Designing a minibinder against lipoprotein LppE

The binder covers a face of lipoprotein LppE, from Mycobacteriaceae, made of beta strands and the loops around them. This surface mixes hydrophobic and aromatic side chains with many acidic ones, and the 69-residue minibinder lays two helices across it.

Target sequence: MRGAALWLPTAMAVVAASACSTPPSALGTRTAEVRIADGSAERFPVICNQYEWQWIIETPESDPGFTAIVNTGETVTAELVHLRGVDGFSGTFGRDVVGEGTARVDNGVFHISGTAFGGTEDDPAAMLDREFRISTDC

Starting binder: RRERKFSRREARTFDVRMLLILLDMDGEREDRRRRREDDDDDDEADERFRKRVAEMMDKFEKRMERHAD

Modelled complex:
Amino acid sequence: MRGAALWLPTAMAVVAASACSTPPSALGTRTAEVRIADGSAERFPVICNQYEWQWIIETPESDPGFTAIVNTGETVTAELVHLRGVDGFSGTFGRDVVGEGTARVDNGVFHISGTAFGGTEDDPAAMLDREFRISTDC
Amino acid sequence: RRERKFSRREARTFDVRMLLILLDMDGEREDRRRRREDDDDDDEADERFRKRVAEMMDKFEKRMERHAD
């Protein structure tokens, strides 16, 4: 996942055919559902990256979008959820720093839920907590 | 499987992401307030917010110490 995949400069002569063809439809095969408090579920495309026991789940678009980090060692733990403009809410859960969060994996589906601290579009100066629920089949 | 401690890369990923979030909170709040009102000042609310961010930064530092090798 480092620069090696982004760095194929010698492919400039051959690039048009082989290295750069990303099917436009392949990106949309993984999605997440996100719900803030009792609001409607919203669906987002996501990219999931795994390194050892750590999963990083992110939307390609930053806002609206989210970032989540889950560790899947002996226990499955939620480490980070950063919500950006989801149902008008932006907020953060970070384990041992702010908010609360839990995660589990059932039949290949990640379930991440908790409470994030942040603000809303309607009153951005106000500080508030909102429940969140995220599910994705990575 | 490693013990309950993260690898250095796993810990670094959280640390970098969390730090950027914390550092950006004040600026994002200020930007939203400017888009809404340019002369609105509520010094007490601003002080409470900055105190809260400082508390989160302290907890973040303590977490980093617990997960250091």

Nothing here is measured: both the structures and the effects on binding are computed predictions. Each mutant is made from, and compared with, the working design, meaning the best so far. Target residues are always marked as such; all others belong to the binder.

1. True or false: S7A, R29H and R32A together strengthen predicted binding. Result: False; predicted binding gets weaker. R29 gives up its hydrogen bond to the backbone of target A125, and A32 cannot reach target P124 as the arginine does. Position 7 loses only a faint touch, though nearby E10 also loses hydrogen bonds. A looser hold at both ends of the first helix may explain the drop. The starting binder remains the working design.

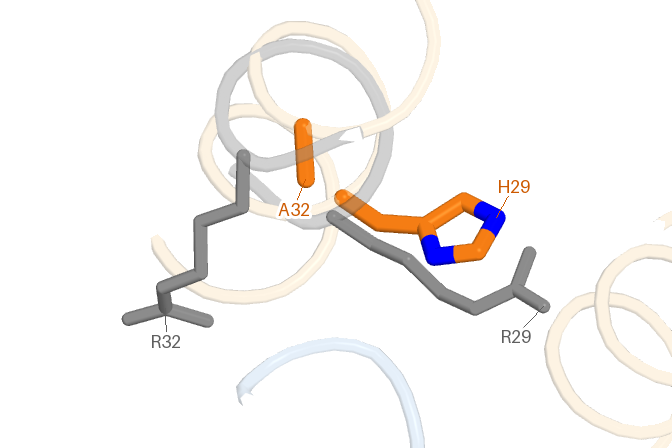
R32A and R29H, with old side chains gray and new ones orange; target residues, blue in other close-ups, are too distant to draw. The close-ups each come from a single predicted structure, whose polar contacts are dashed; the text goes by what most predictions agree on, which may be fewer bonds.

2. Suppose F6V, F14V and R33I are introduced. What happens to binding? Result: It likely improves, and this mutant becomes the working design. V14 rests against target I69 and E79, whereas the phenylalanine lies against target E79, L80 and G94. I33 settles onto target P124 and A125, a loop the arginine only grazes, while V6 keeps little contact. Branched hydrophobic side chains may fit better at 14 and 33, but no mutation can be credited alone.

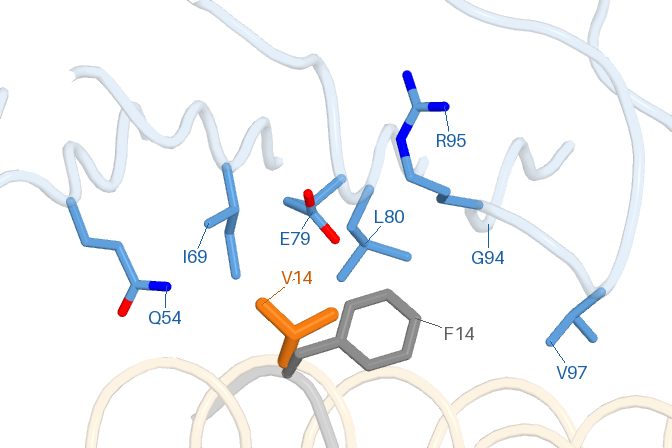
F14V among target I69, E79, L80 and G94.

3. Do E10R, R29H and A45H cost us anything in binding? Result: Yes, a great deal of predicted binding is lost. E10 hydrogen-bonds to the backbone of target W53 and Q54, but R10 here only leans on target Y51. H29 lets go of the backbone of target A125. H45 picks up a hydrogen bond to that same backbone, apparently without making up for the losses.

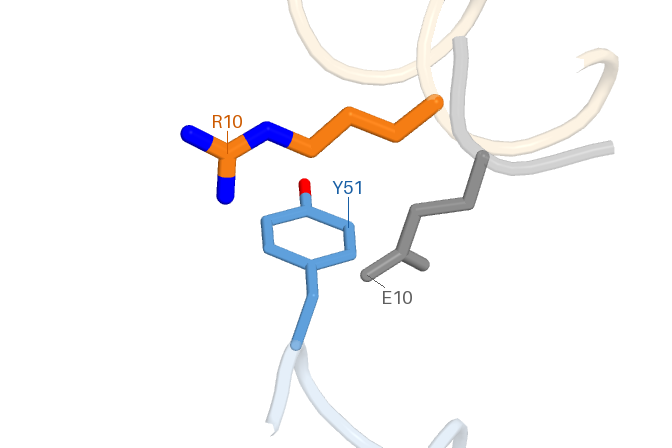
E10R beside target Y51.

4. Would you expect V6S, M18Q and R29Y to help the binder engage the target? Result: No, they should hinder it severely. The binder can no longer be placed reliably, so its new contacts are unknown. In the working design, M18 covers target G94 and V97, and R29 bonds to target A125. Putting polar glutamine on a nonpolar patch and removing the arginine are both plausible causes.

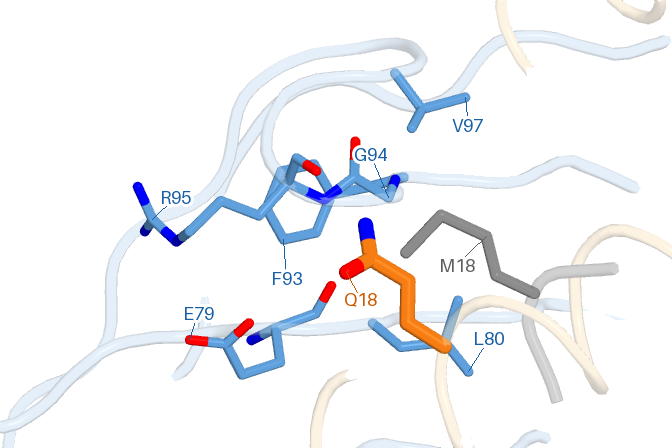
M18Q near target L80, G94 and V97.

5. Could you say whether E10D, L22Q and R66K are likely to hurt the interaction? Result: Yes, they likely hurt it badly. No dependable complex emerges, leaving only the old contacts as clues. Aspartate may be too short for the bonds E10 makes to target W53 and Q54, glutamine is more polar than the L22 beside target V97, and lysine may not reproduce the R66 salt bridge to target D96.

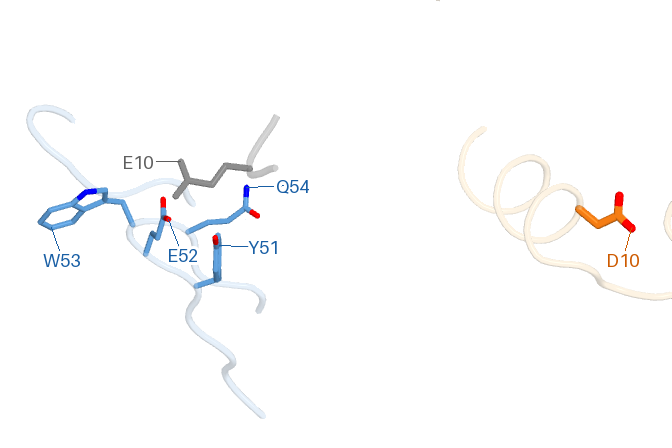
E10D with target Y51, E52, W53 and Q54.

6. Do R29F, I33L and R36K leave binding unchanged? Result: No, predicted binding goes down. The original residues hold target P124 and A125, and none of their replacements keeps a lasting contact. Phenylalanine has no side-chain hydrogen-bond donor, and even the conservative swaps alter shape and reach. The first helix seems to lose its grip on this loop.

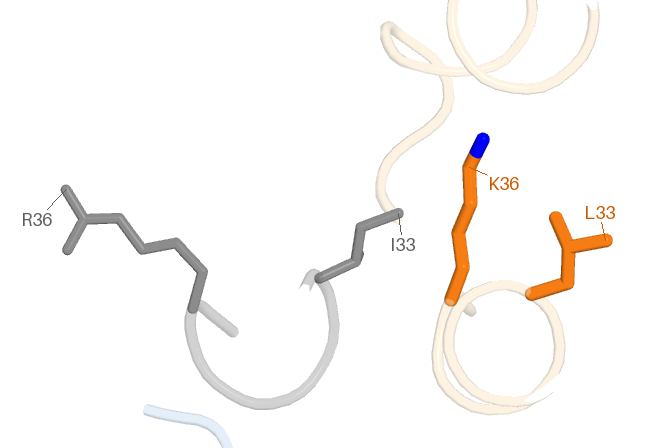
R36K and I33L, with no target residue near enough to draw.

7. True or false: E10L, A45P and R52Y strengthen predicted binding. Result: False; predicted binding is essentially unchanged, and the working design stays. L10 trades side-chain hydrogen bonds for packing against target Y51 and W53, keeps its backbone bond to target Q54, and removes a negative charge near target E52. Y52 still covers target F117 and M127 but loses the salt bridge to target D129. P45 stays clear of the target. Gains and losses may cancel.

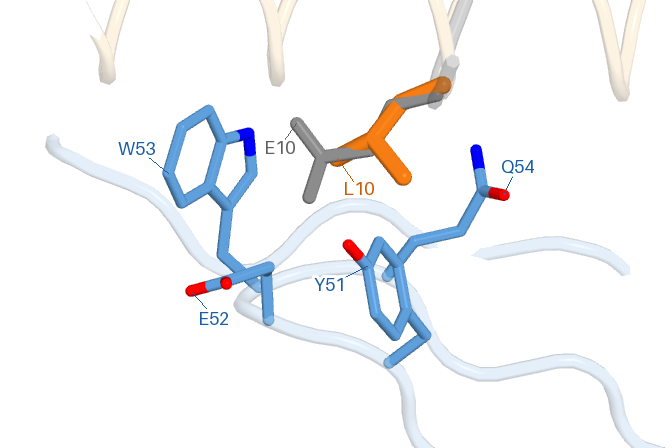
E10L beside target Y51, E52, W53 and Q54.

8. Suppose R9G, V14I and R32A are introduced. What happens to binding? Result: It probably weakens sharply. G9 loses contact with target Y51, and glycine also tends to destabilize helices. A32 keeps target P124 but no longer reaches target G119 or E121. Since I14 touches the same residues as valine, the two lost arginines are the likelier causes.

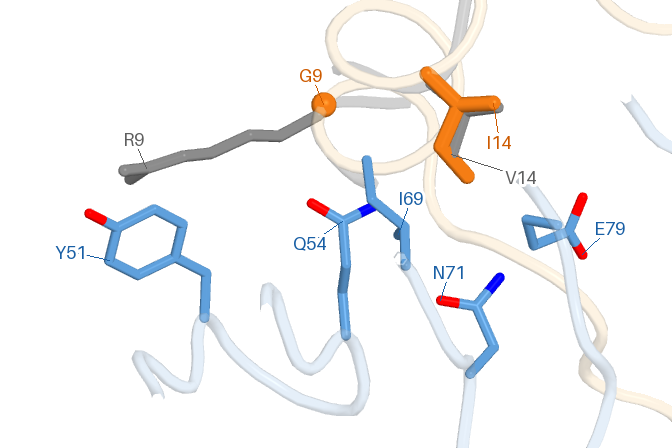
V14I and R9G with target Y51, I69 and E79.

9. Do I21M, R29A and R63K cost us anything in binding? Result: Yes, the predicted loss is large. M21 slips off target L80, and A29 cannot bond to target A125. K63 keeps the hydrogen bond to the backbone of target R95 but loses the salt bridge to target E79 and the contact with target V97. Arginine's broad, forked tip may serve several partners in a way lysine cannot.

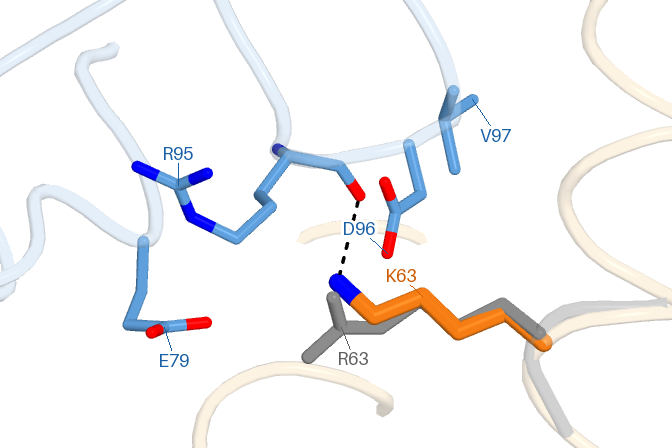
R63K among target E79, R95, D96 and V97.

10. Would you expect R17E, I21M and R29S to help the binder engage the target? Result: No, they should hinder it greatly. The binder's placement becomes too uncertain to read contacts from. R17 normally pairs with target E58, so glutamate would turn attraction into repulsion. Disturbing I21 on the target's strands and R29 at target A125 may add to the damage.

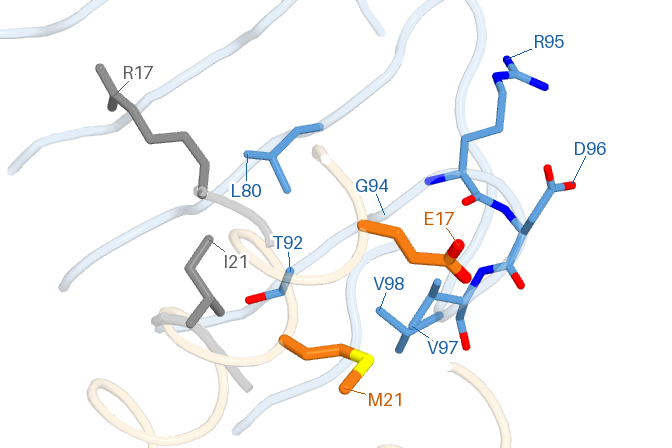
I21M and R17E, shown with target L80, T92, G94 and V97.

11. Are R4K, R32K and R63S likely to hurt the interaction? Result: Yes, they likely hurt it a great deal. S63 only brushes target R95, losing the arginine's hydrogen bond there and its salt bridge to target E79. K32 retains target P124 but not target G119 or E121, despite keeping the positive charge. Position 4 is off the interface either way, which points to the other two.

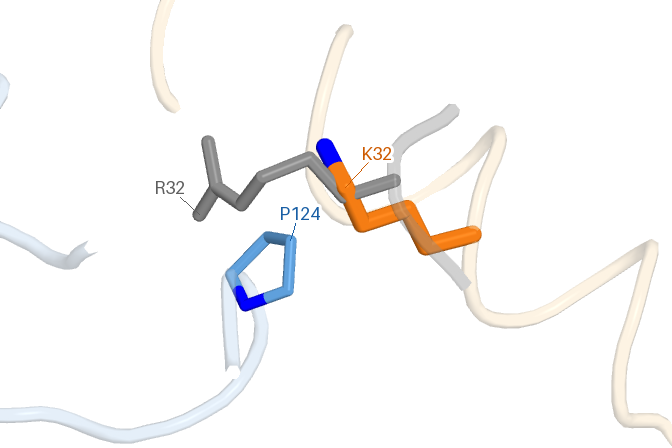
R32K next to target P124.

12. Do E10A, V14I and R36N leave binding unchanged? Result: Yes, predicted binding is about the same, so the working design is kept. A10 touches target Y51 and retains its backbone bond to target Q54, I14 keeps valine's partners, and N36 adds a hydrogen bond to target E121. The glutamate side chain at 10 appears dispensable, and V14I looks an unlikely culprit in mutant 8.

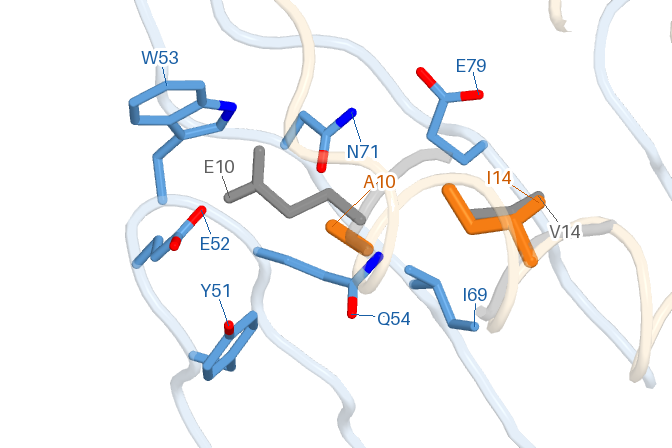
E10A and V14I with target Y51, Q54, I69 and E79.

13. True or false: V14F, I21L and R63A strengthen predicted binding. Result: False; predicted binding gets much weaker. A63 loses all of the arginine's contacts, and L21 no longer meets target T92. F14 returns to its starting partners, while E10 loses its hydrogen bonds to target W53 and Q54. The harm is probably spread over both helices.

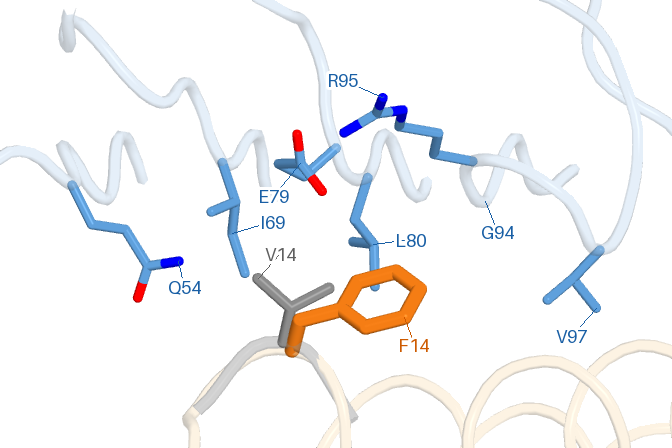
V14F among target I69, E79, L80 and G94.

14. Suppose V14T, R32A and R63K are introduced. What happens to binding? Result: It probably weakens. T14 hydrogen-bonds to target Q54 instead of resting on target I69 and E79. A32 again holds only target P124, and K63 again lacks the salt bridge to target E79. These recurring losses suggest that both arginines matter, although neither is tested alone.

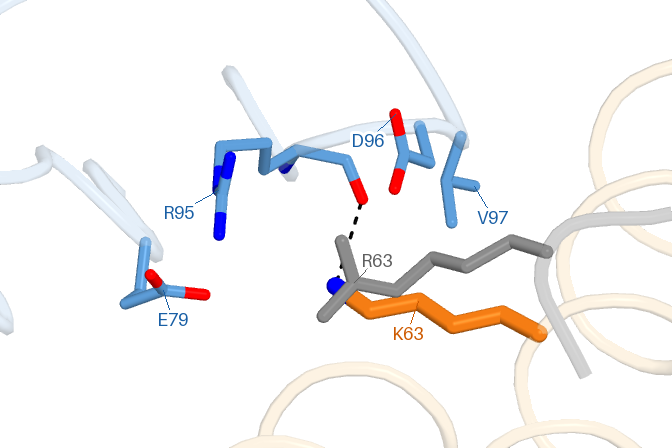
R63K beside target E79, R95, D96 and V97.

15. Do S7A, E10R and F60L cost us anything in binding? Result: No, predicted binding improves, and this mutant becomes the working design. R10 lies along target Y51, W53 and Q54, hydrogen-bonds to the last, and removes the like-charge pairing with target E52. A7 gains contact with target W53, and L60 stays on target V97. E10R also appears in mutant 3, so its value seems to depend on the accompanying mutations; here R29 is intact.

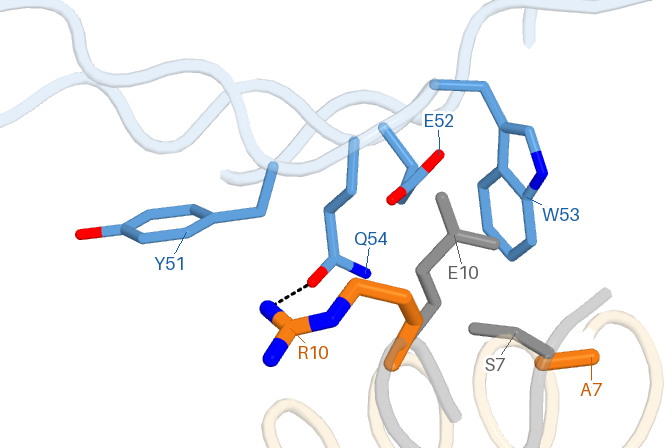
E10R and S7A with target Y51, E52, W53 and Q54.

16. Would you expect A7Q, R48K and F49L to help the binder engage the target? Result: No, they should hinder it. The mutated positions explain little: Q7 still meets target W53, L49 still meets target F117 and M127, and position 48 loses only a glancing contact. The cause may be indirect, since R29 releases target A125 and R32 releases target E121.

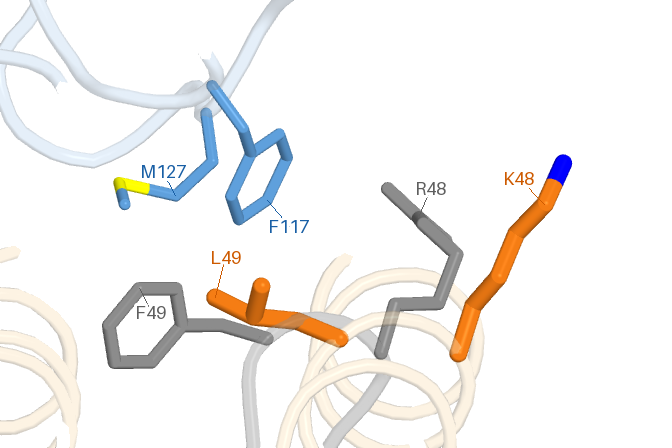
F49L and R48K near target F117 and M127.

17. Could you say whether R17M, R52K and R66A are likely to hurt the interaction? Result: No, it probably stays about the same, and the working design is retained. M17 exchanges the salt bridge to target E58 for hydrophobic contact with target I69 and L80, which may compensate. K52 keeps target F117 but not target M127, and A66 drops the salt bridge to target D96. Neither bridge seems essential.

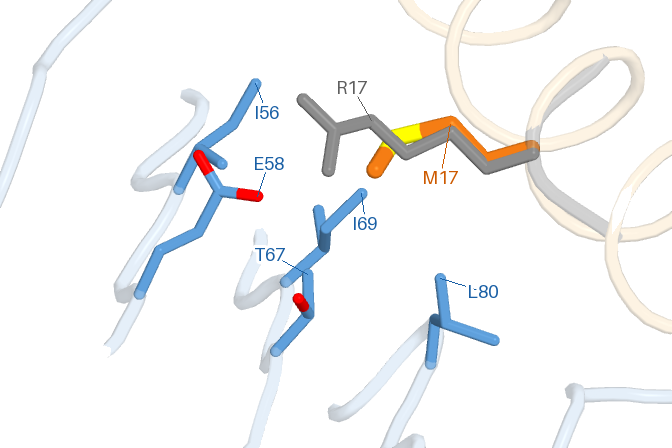
R17M among target I56, E58, T67, I69 and L80.

18. Do R10F, V14T and I21Y leave binding unchanged? Result: No, predicted binding goes down. F10 stays against target Y51 and W53 but loses the hydrogen bonds to target Q54. T14 shifts from target I69 and E79 to target L80, while the bulkier Y21 keeps isoleucine's partners. Lost hydrogen bonding and a poorer fit on the strands may both contribute.

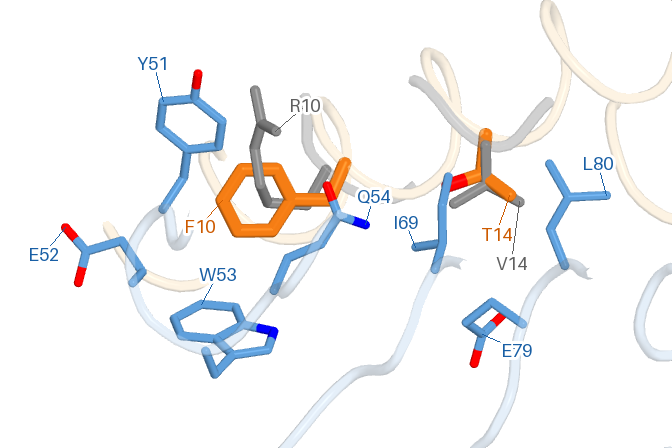
R10F and V14T with target Y51, W53, Q54, I69, E79 and L80.

The best design overall is mutant 15, which carries F6V, S7A, E10R, F14V, R33I and F60L. It is predicted to bind better than the starting binder, and its interface is modelled with confidence.

Final binder: RRERKVARRRARTVDVRMLLILLDMDGEREDRIRRREDDDDDDEADERFRKRVAEMMDKLEKRMERHAD

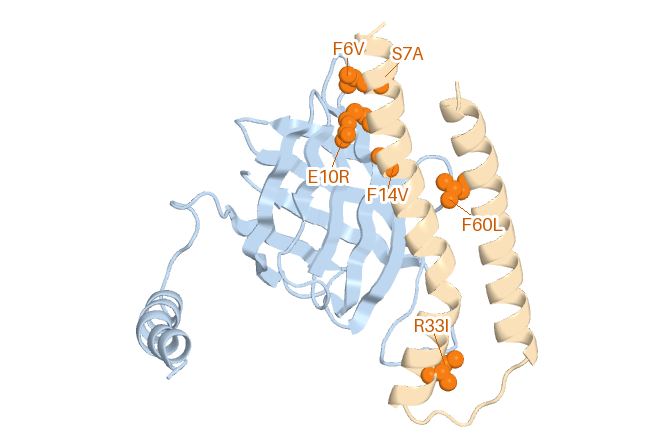
The final complex, with the target pale blue, the binder pale orange and side chains that differ from the start as orange spheres.

What does LppE want from a binder? Because the mutations come in groups, its preferences are inferences. Over the target's strands and V97, the predictions favor moderately sized hydrophobic side chains: valine or isoleucine at 14, methionine at 18 and isoleucine at 21. F49 and M56 cover the patch around target F117. Near target Y51 to Q54, they favor arginine at 10 together with alanine at 7, although leucine and alanine seem tolerated at 10, where both keep the backbone bond to target Q54.

The predictions also favor arginine at 29 and 32, alongside I33, to hold the target loop from G119 to A125, and arginine at 63 to link target E79 with the backbone of target R95. Every mutant replacing one of these arginines, even with lysine, fares worse, whereas those at 17, 52 and 66 appear more replaceable. The predictions further argue against replacing I21, or placing glycine at 9, aspartate at 10, an acid at 17, or polar side chains at 14, 18 and 22.